# Minibinder design against a Pentapetalae glutaredoxin domain-containing protein

The target was a glutaredoxin domain-containing protein from Pentapetalae.

Target sequence: MQKSVSCKSTWAAQPISSGSSSTSTSPTPQATTVEAAVSGNAVIVFGRSGCFMCHVARRLLLGHGVNPTVFEVGEKDEASVIEELTRIAAVDGTGVGLSVQFPVFFFGGKMFGGLEKVMGAHISGDLVPILREAGALWL

Starting binder sequence: NFFSKFKNRREFLRALEKEFERAYRKYKKSYSKREVDEFRELFRKLLAPFKKYGGGEISPEAQQAAQRLFEILIDAMEPQ

The two are predicted to dock like this:
């Protein structure tokens, strides 16, 4: 009896029971969940479960008037989520040459980068225009 | 506005380092080694943009932005 499920922390994910894996040639349920989360959120941060860096990221973006979606990734799911995020960035023609390390930020469905890049944009004053282009800020 | 008195980038960086060390000494017993390592790594990331550009004056905008990031980091270190 297989009772293990991977990455069920997403807001919209259905519980993955042993019966929901009937699509053996399709992407894994986790990959579908990650793709939906990227496309369905103007601002989303992928980070390790229990990592304080995600808390810092959320507080930084809240200071700009943005409440990001935070997708928490369990330790055993990290490799598969990184693979899917890398695929998404490569398909969109964005993020080529960027390594995926948690926390990683997606704005407007496109990979922006890690916490260093977000902090740099914040310090340079470029973060608000970036968030506005992503559809996260109306004014 | 403790940091606003430092107009030199080197002095500003040293002030940030001193304040982080004070917070670290105050809070390190409240956290695991892994969590403390994460705080140190985030502080290093905060400093990186300023080290990259060398010496000279720091703009008021960059100083204020760095101060805000530092405050966020320190607030995250305080136990609830």
């Amino acid at each position: 009896m297989q009772k293990s499920v991977s990455c069920k922390s997403t807001w919209a994910a259905q519980p993955i029971s042993s019966g929901s894996s009937s699509t053996s040639t399709s992407p894994t349920p986790q990959a579908t969940t990650v793709e939906a989360a990227v496309s369905g959120n103007a601002v989303i941060v992928f980070g390790r479960s229990g990592c304080f860096m995600c808390h810092v990221a959320r507080r930084l973006l809240l200071g700009h008037g943005v409440n990001p979606t935070v997708f928490e990734v369990g330790e055993k799911d990290e490799a598969s989520v990184i693979e899917e995020l890398t695929r998404i960035a490569a398909v969109d023609g964005t993020g080529v040459g960027l390594s995926v390390q948690f926390p990683v930020f997606f704005f407007g469905g496109k990979m922006f980068g890690g916490l260093e890049k977000v902090m740099g944009a914040h310090i340079s004053g470029d973060l608000v225009p970036i968030l506005r282009e992503a559809g996260a800020l109306w004014l | 506005n403790f940091f606003s008195k430092f107009k030199n980038r080197r002095e500003f960086l040293r002030a940030l380092e001193k304040e982080f060390e004070r917070a670290y000494r105050k809070y390190k017993k409240s956290y695991s080694k892994r969590e403390v390592d994460e705080f140190r790594e985030l502080f290093r990331k905060l400093l990186a943009p300023f080290k990259k550009y060398g010496g000279g004056e720091i703009s008021p905008e960059a100083q204020q932005a760095a101060q805000r990031l530092f405050e966020i980091l320190i607030d995250a270190m305080e136990p609830q």

All structures and effects described here were computed with a predictive model, not measured.

Candidate 1. K45E+A62I+L73H was predicted to bind far worse than the starting design, which remained the parent. Binder K45 had formed a salt bridge with target E116, so a glutamate there may have brought repulsion. No reliable pose emerged, however, and the three substitutions could not be judged separately.

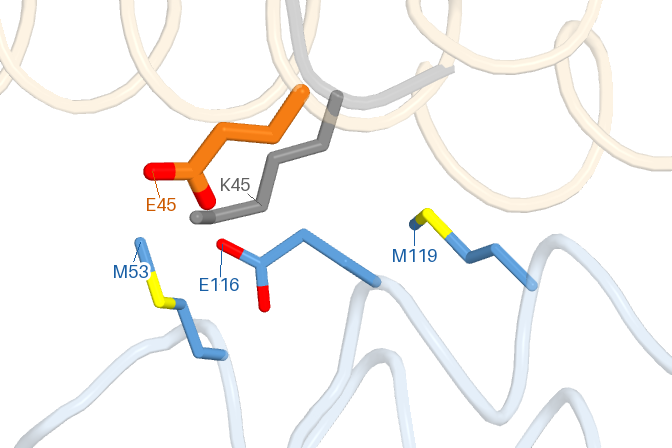
K45E near target M53, E116 and M119, overlaid on the parent's pose, with the old side chain gray, the new one orange and target residues blue. Only one of the repeated predictions is pictured each time, with dashes for its possible hydrogen bonds; the text follows the consensus of the predictions, so the two can differ.

Candidate 2. R34Q+L42Y+A65I was much less likely to bind, by the model, and could not be placed with confidence. In the parent, L42 lay against target M53 and V56, and A65 against target H122 and I123. Larger side chains may have crowded either site.

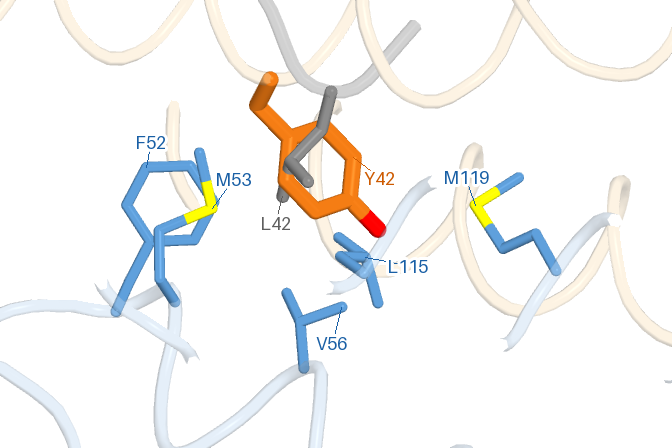
L42Y with target F52, M53, V56, L115 and M119.

Candidate 3. F39Q+A65V+I72R was predicted to diminish binding sharply, again leaving the pose uncertain. Binder F39 had contacted target F52, and I72 had rested on target V56, R59 and L60. Both became polar, and the arginine might have been repelled by target R59.

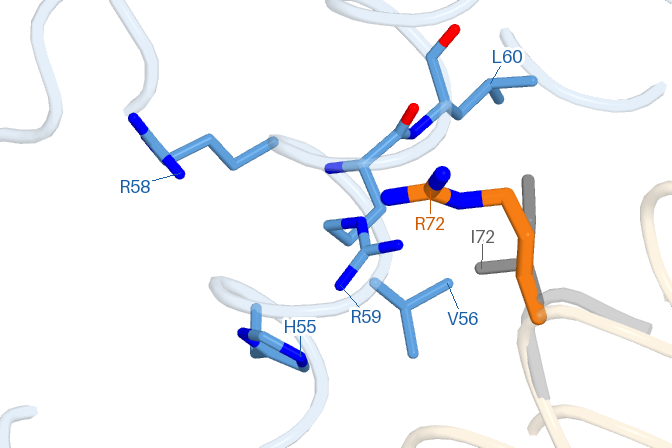
I72R overlaid on the parent's pose, near target H55, V56, R58, R59 and L60.

Candidate 4. A62T was predicted to be tolerated, with no real gain, and was not kept. Threonine, like alanine, only grazed target I123, suggesting a peripheral position with room for a small neutral side chain.

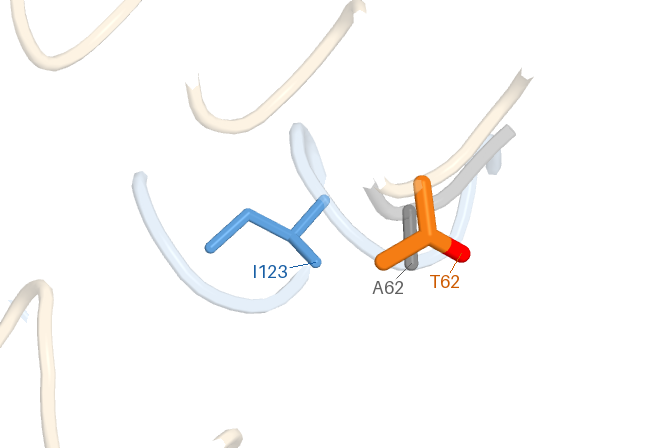
A62T beside target I123.

Candidate 5. A76V was predicted to strengthen binding greatly and became the parent. In binder helix 3, alanine had scarcely reached target F52 and V56, whereas valine settled against both and against target H55. Its two extra methyl groups probably filled a gap on this largely nonpolar surface.

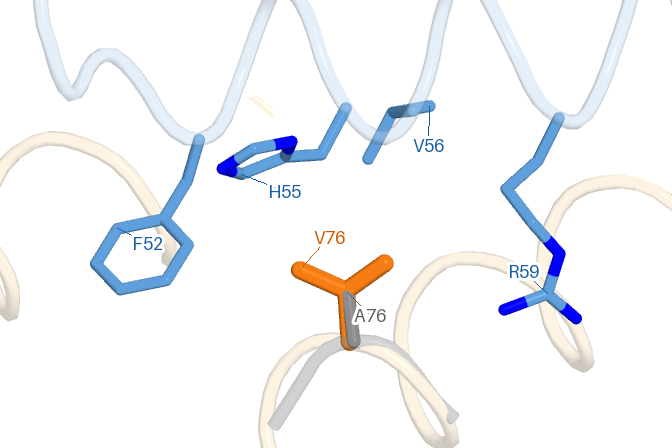
A76V with target F52, H55, V56 and R59.

Candidate 6. F39W+L42K+V76I was predicted to be very damaging. W39 and I76 kept their predecessors' partners, but K42 lost target V56 and put a charge beside hydrophobic target M53. The binder shifted, separating its Y31 and E35 from target F52 and breaking the hydrogen bond from E38 to that residue's backbone. The lysine was a plausible cause, though it was not tested alone.

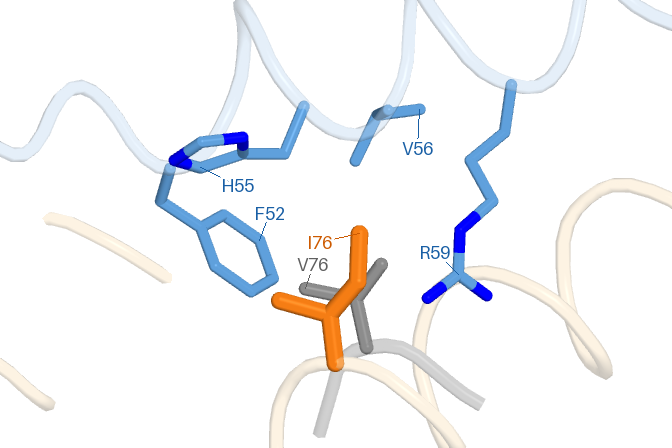
V76I with target F52, H55, V56 and R59.

Candidate 7. E38I+L46Q+D75N was predicted to bind worse. I38 touched target F52 and M53 but could not make the glutamate's hydrogen bond, and N75 traded a salt bridge with target R59 for a backbone hydrogen bond. Q46 came closer to target M119 and I123 in a shifted pose. The added contacts apparently did not repay the lost polar pairings.

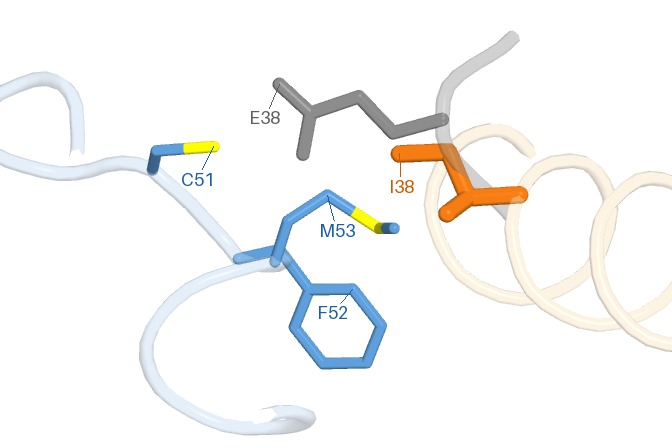
E38I with target C51, F52 and M53.

Candidate 8. L42V+A65L+V76M was predicted to weaken binding severely. As the binder moved, V42 exchanged target V56 for L115 and E116, and M76 exchanged target F52 for R59. Position 65 lost target H122, including a backbone hydrogen bond. The longer side chains may have disturbed the seating of helix 3.

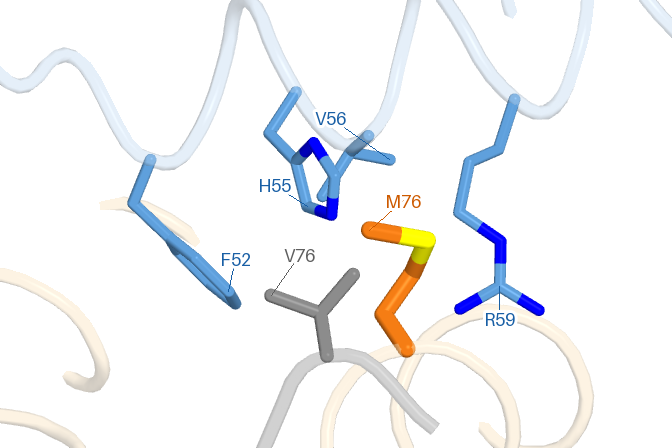
V76M with target F52, H55, V56 and R59.

Candidate 9. F39D+F50N+I72Y was far less likely to bind, by the model, and yielded no trustworthy pose. It removed the aromatic rings that had met target F52 and I123 and enlarged the side chain facing target V56, R59 and L60. Any of these changes could have contributed.

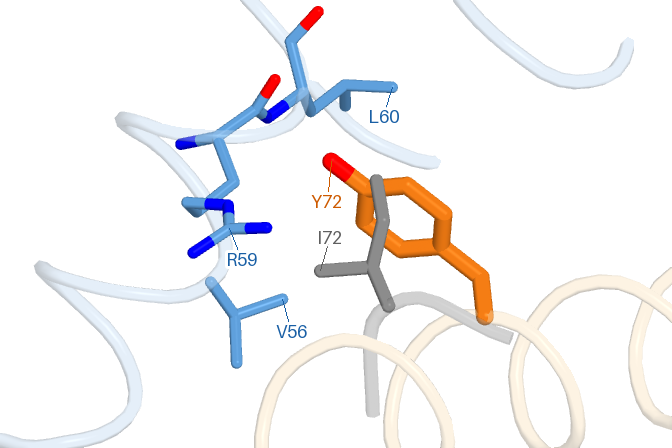
I72Y with target V56, R59 and L60.

Candidate 10. A62D was predicted to diminish binding. Aspartate still only brushed target I123, so the contacts offered little explanation. Since threonine had been tolerated, the cost may have come from placing a charge beside a nonpolar residue.

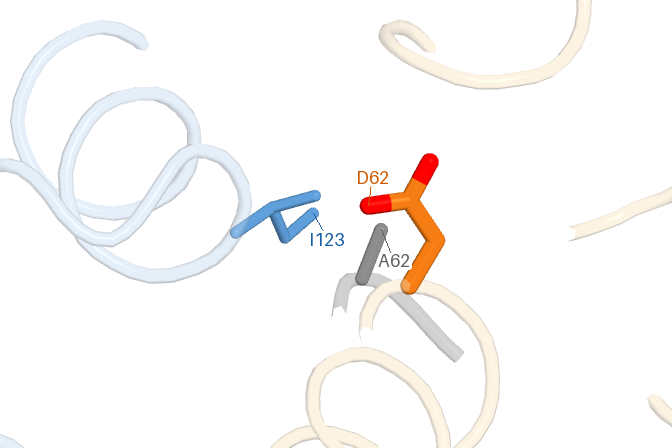
A62D beside target I123.

Candidate 11. F39D+L46I+I72D was predicted to bind about as well as the parent and was not adopted. D39 still touched target F52, while D72 retained only target R59, whose charge it complemented. In a shifted pose, I46 engaged target M53, L115 and M119, where leucine had made only marginal contact with the target. This hydrophobic gain may have offset the losses. The result also showed that F39D need not be ruinous.

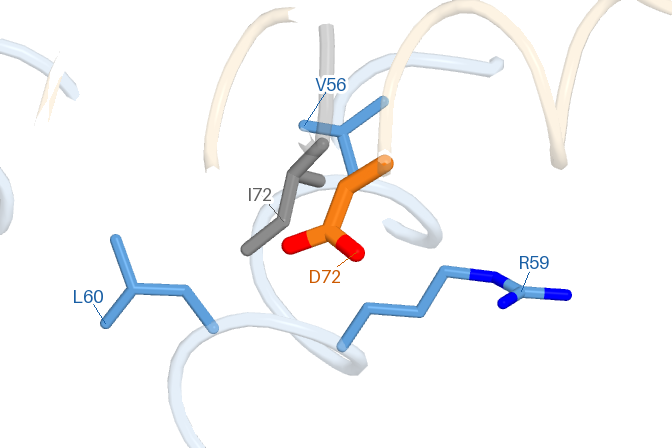
I72D with target V56, R59 and L60.

Candidate 12. L69M was predicted to bind worse. Leucine had bridged target L60, M119 and H122, but methionine kept only M119. The branched side chain seemed to fill this site better than a slender, flexible one.

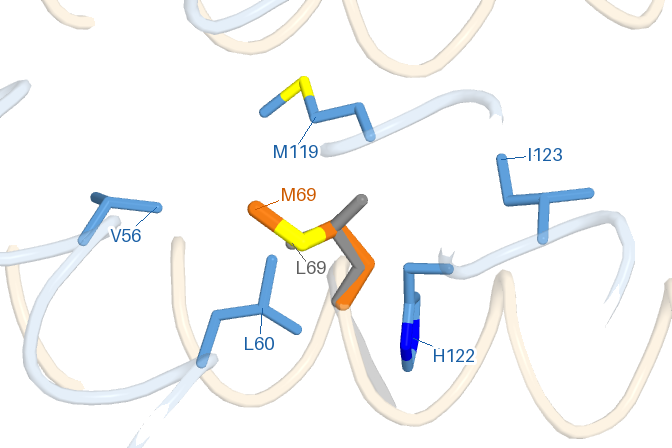
L69M with target V56, L60, M119, H122 and I123.

Candidate 13. F50T was predicted to be highly damaging. Phenylalanine had leaned on target I123, whereas threonine made no lasting contact. The binder shifted and lost interactions along helix 2, including those of E38 with target F52 and P49 with target I123. The ring probably helped hold the whole helix in position.

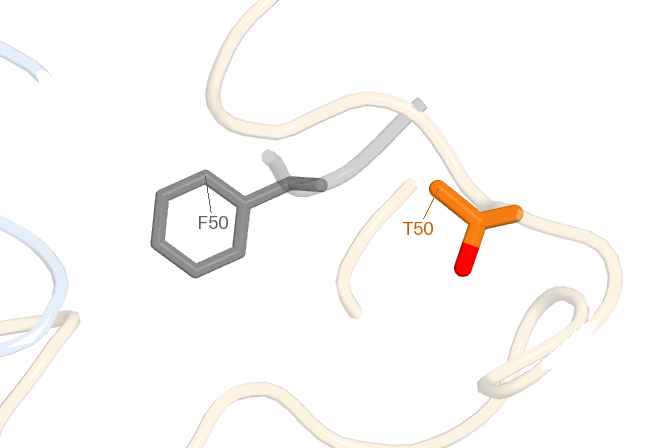
F50T, with the old binder laid onto the new pose and no target residue close enough to draw.

Candidate 14. L73I was predicted to boost binding and was carried forward alongside A76V. Leucine had made no consistent contact with the target, while isoleucine reached target V56. Branching nearer the backbone evidently suited this hydrophobic spot, without any added mass.

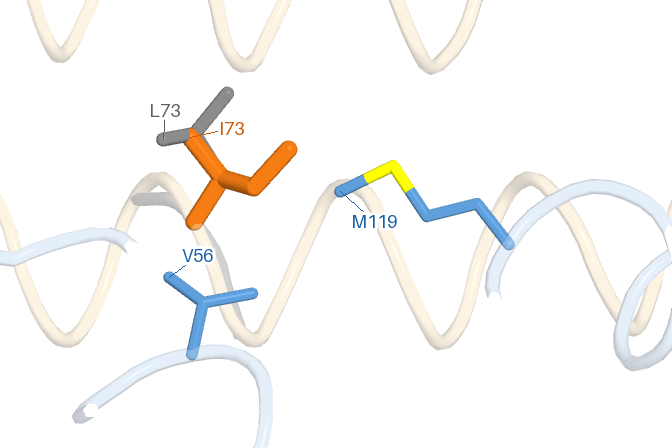
L73I with target V56 and M119.

Candidate 15. Y31Q+A62V+A65V was predicted to bind much worse. The binder's loop residue 31 lost target F52, as did E35 and E38. V62 remained peripheral, while V65 touched target H122 but lost both the hydrogen bond to it and the contact with target I123. Enlarging A65 had again accompanied a large predicted loss, though never as the only substitution.

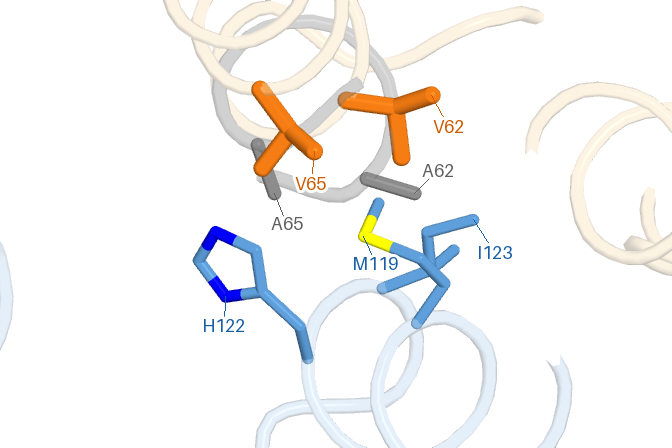
A65V and A62V with target M119, H122 and I123.

Candidate 16. E38P was less likely to bind, by the model. Proline touched target M53 but gave up the hydrogen bond to the backbone of target F52. It may also have distorted helix 2, although the loss of this bond was shared with the earlier E38I candidate.

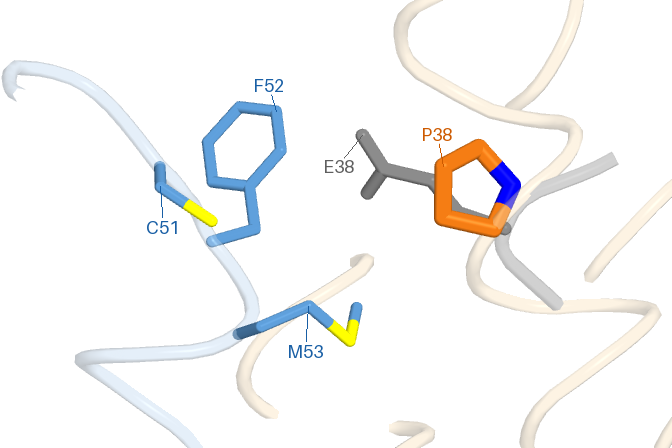
E38P with target C51, F52 and M53.

Candidate 17. K45I+P49A+K52R was predicted to be advantageous and became the parent. I45 kept the lysine's neighbors, target M53, L115 and E116, while offering the first two a fully nonpolar surface. Position 49 switched from target I123 to M119, and removing proline may have regularized helix 2. Binder R52 just reached target E116, which lysine had not steadily done. Binder L42, L46 and Y53 gained contacts with target F52, M119 and G120, respectively. The credit belonged to the three substitutions together.

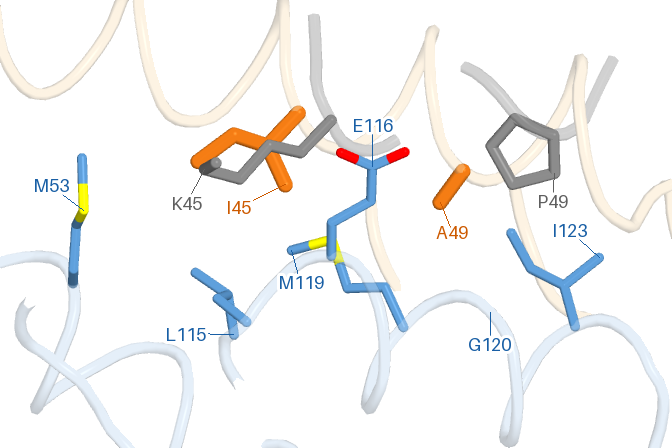
K45I and P49A with target M53, L115, E116, M119, G120 and I123.

Candidate 18. Y31F+I45V+R52L was predicted to weaken binding greatly. F31 no longer held target F52, and the shorter V45 lost target M53. Binder L52 set a hydrophobic group against charged target E116 and K117. Binder F39 and L42 also left target F52, so poorer coverage of that ring may have mattered.

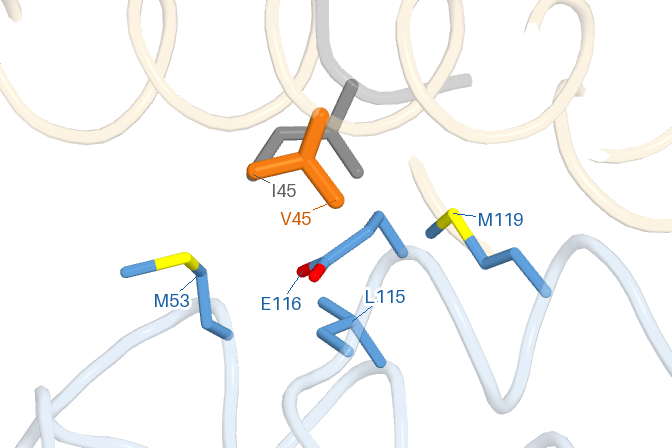
I45V with target M53, L115, E116 and M119.

Candidate 19. L69R was predicted to bind worse and was discarded. Arginine kept target L60 and H122 and hydrogen-bonded to target H64 and H122, but gave up target M119 and I123. Binder A65 also lost its hydrogen bond. As with methionine, incomplete filling of the leucine's site was the likely cost.

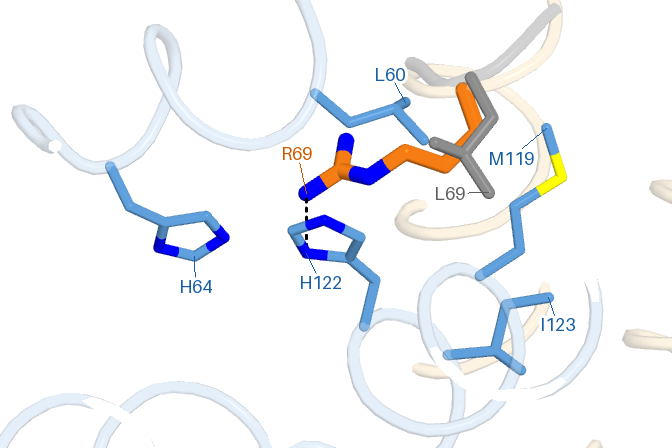
L69R with target L60, H64, M119, H122 and I123.

The best design was candidate 17, carrying K45I+P49A+K52R+L73I+A76V. It had a confidently modelled interface and was predicted to bind far better than the starting design.

Final binder sequence: NFFSKFKNRREFLRALEKEFERAYRKYKKSYSKREVDEFRELFRILLAAFKRYGGGEISPEAQQAAQRLFEIIIDVMEPQ

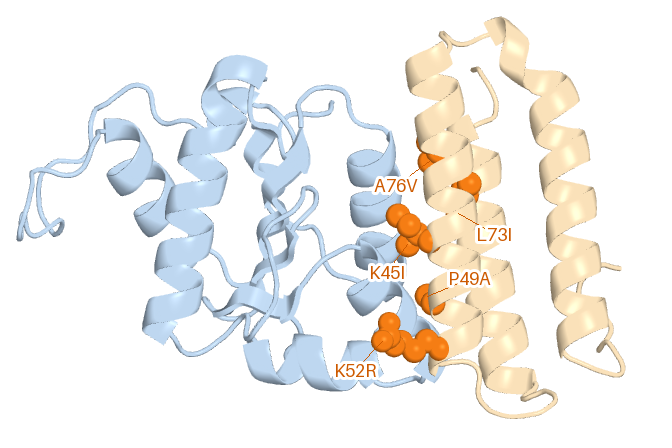
The final complex, with the target pale blue, the binder pale orange and side chains that differ from the start as orange spheres.

Overall, the predictions favored closely fitted hydrophobic side chains on binder helices 2 and 3. The clearest single gains came from valine at 76 and isoleucine at 73, both against target V56. Leucine at 69 and phenylalanine at 50 were preferred for the patch around target M119 and I123. Evidence from combined substitutions supported leucine at 42 and isoleucine at 45 over target M53, alanine at 49, arginine at binder position 52, tyrosine at 31 beside target F52, and a small residue at 65 against target H122.

Among polar contacts, the model favored binder E38 bonding to the backbone of target F52 and, less certainly, binder D75 pairing with target R59. Binder positions 39 and 72 looked more adaptable, accepting aspartates in one combination. The predictions argued against a negative charge at binder position 62, long flexible side chains at 69, a small polar residue at 50, proline at 38 and, more tentatively, added bulk at 65 or anything larger than valine at 76.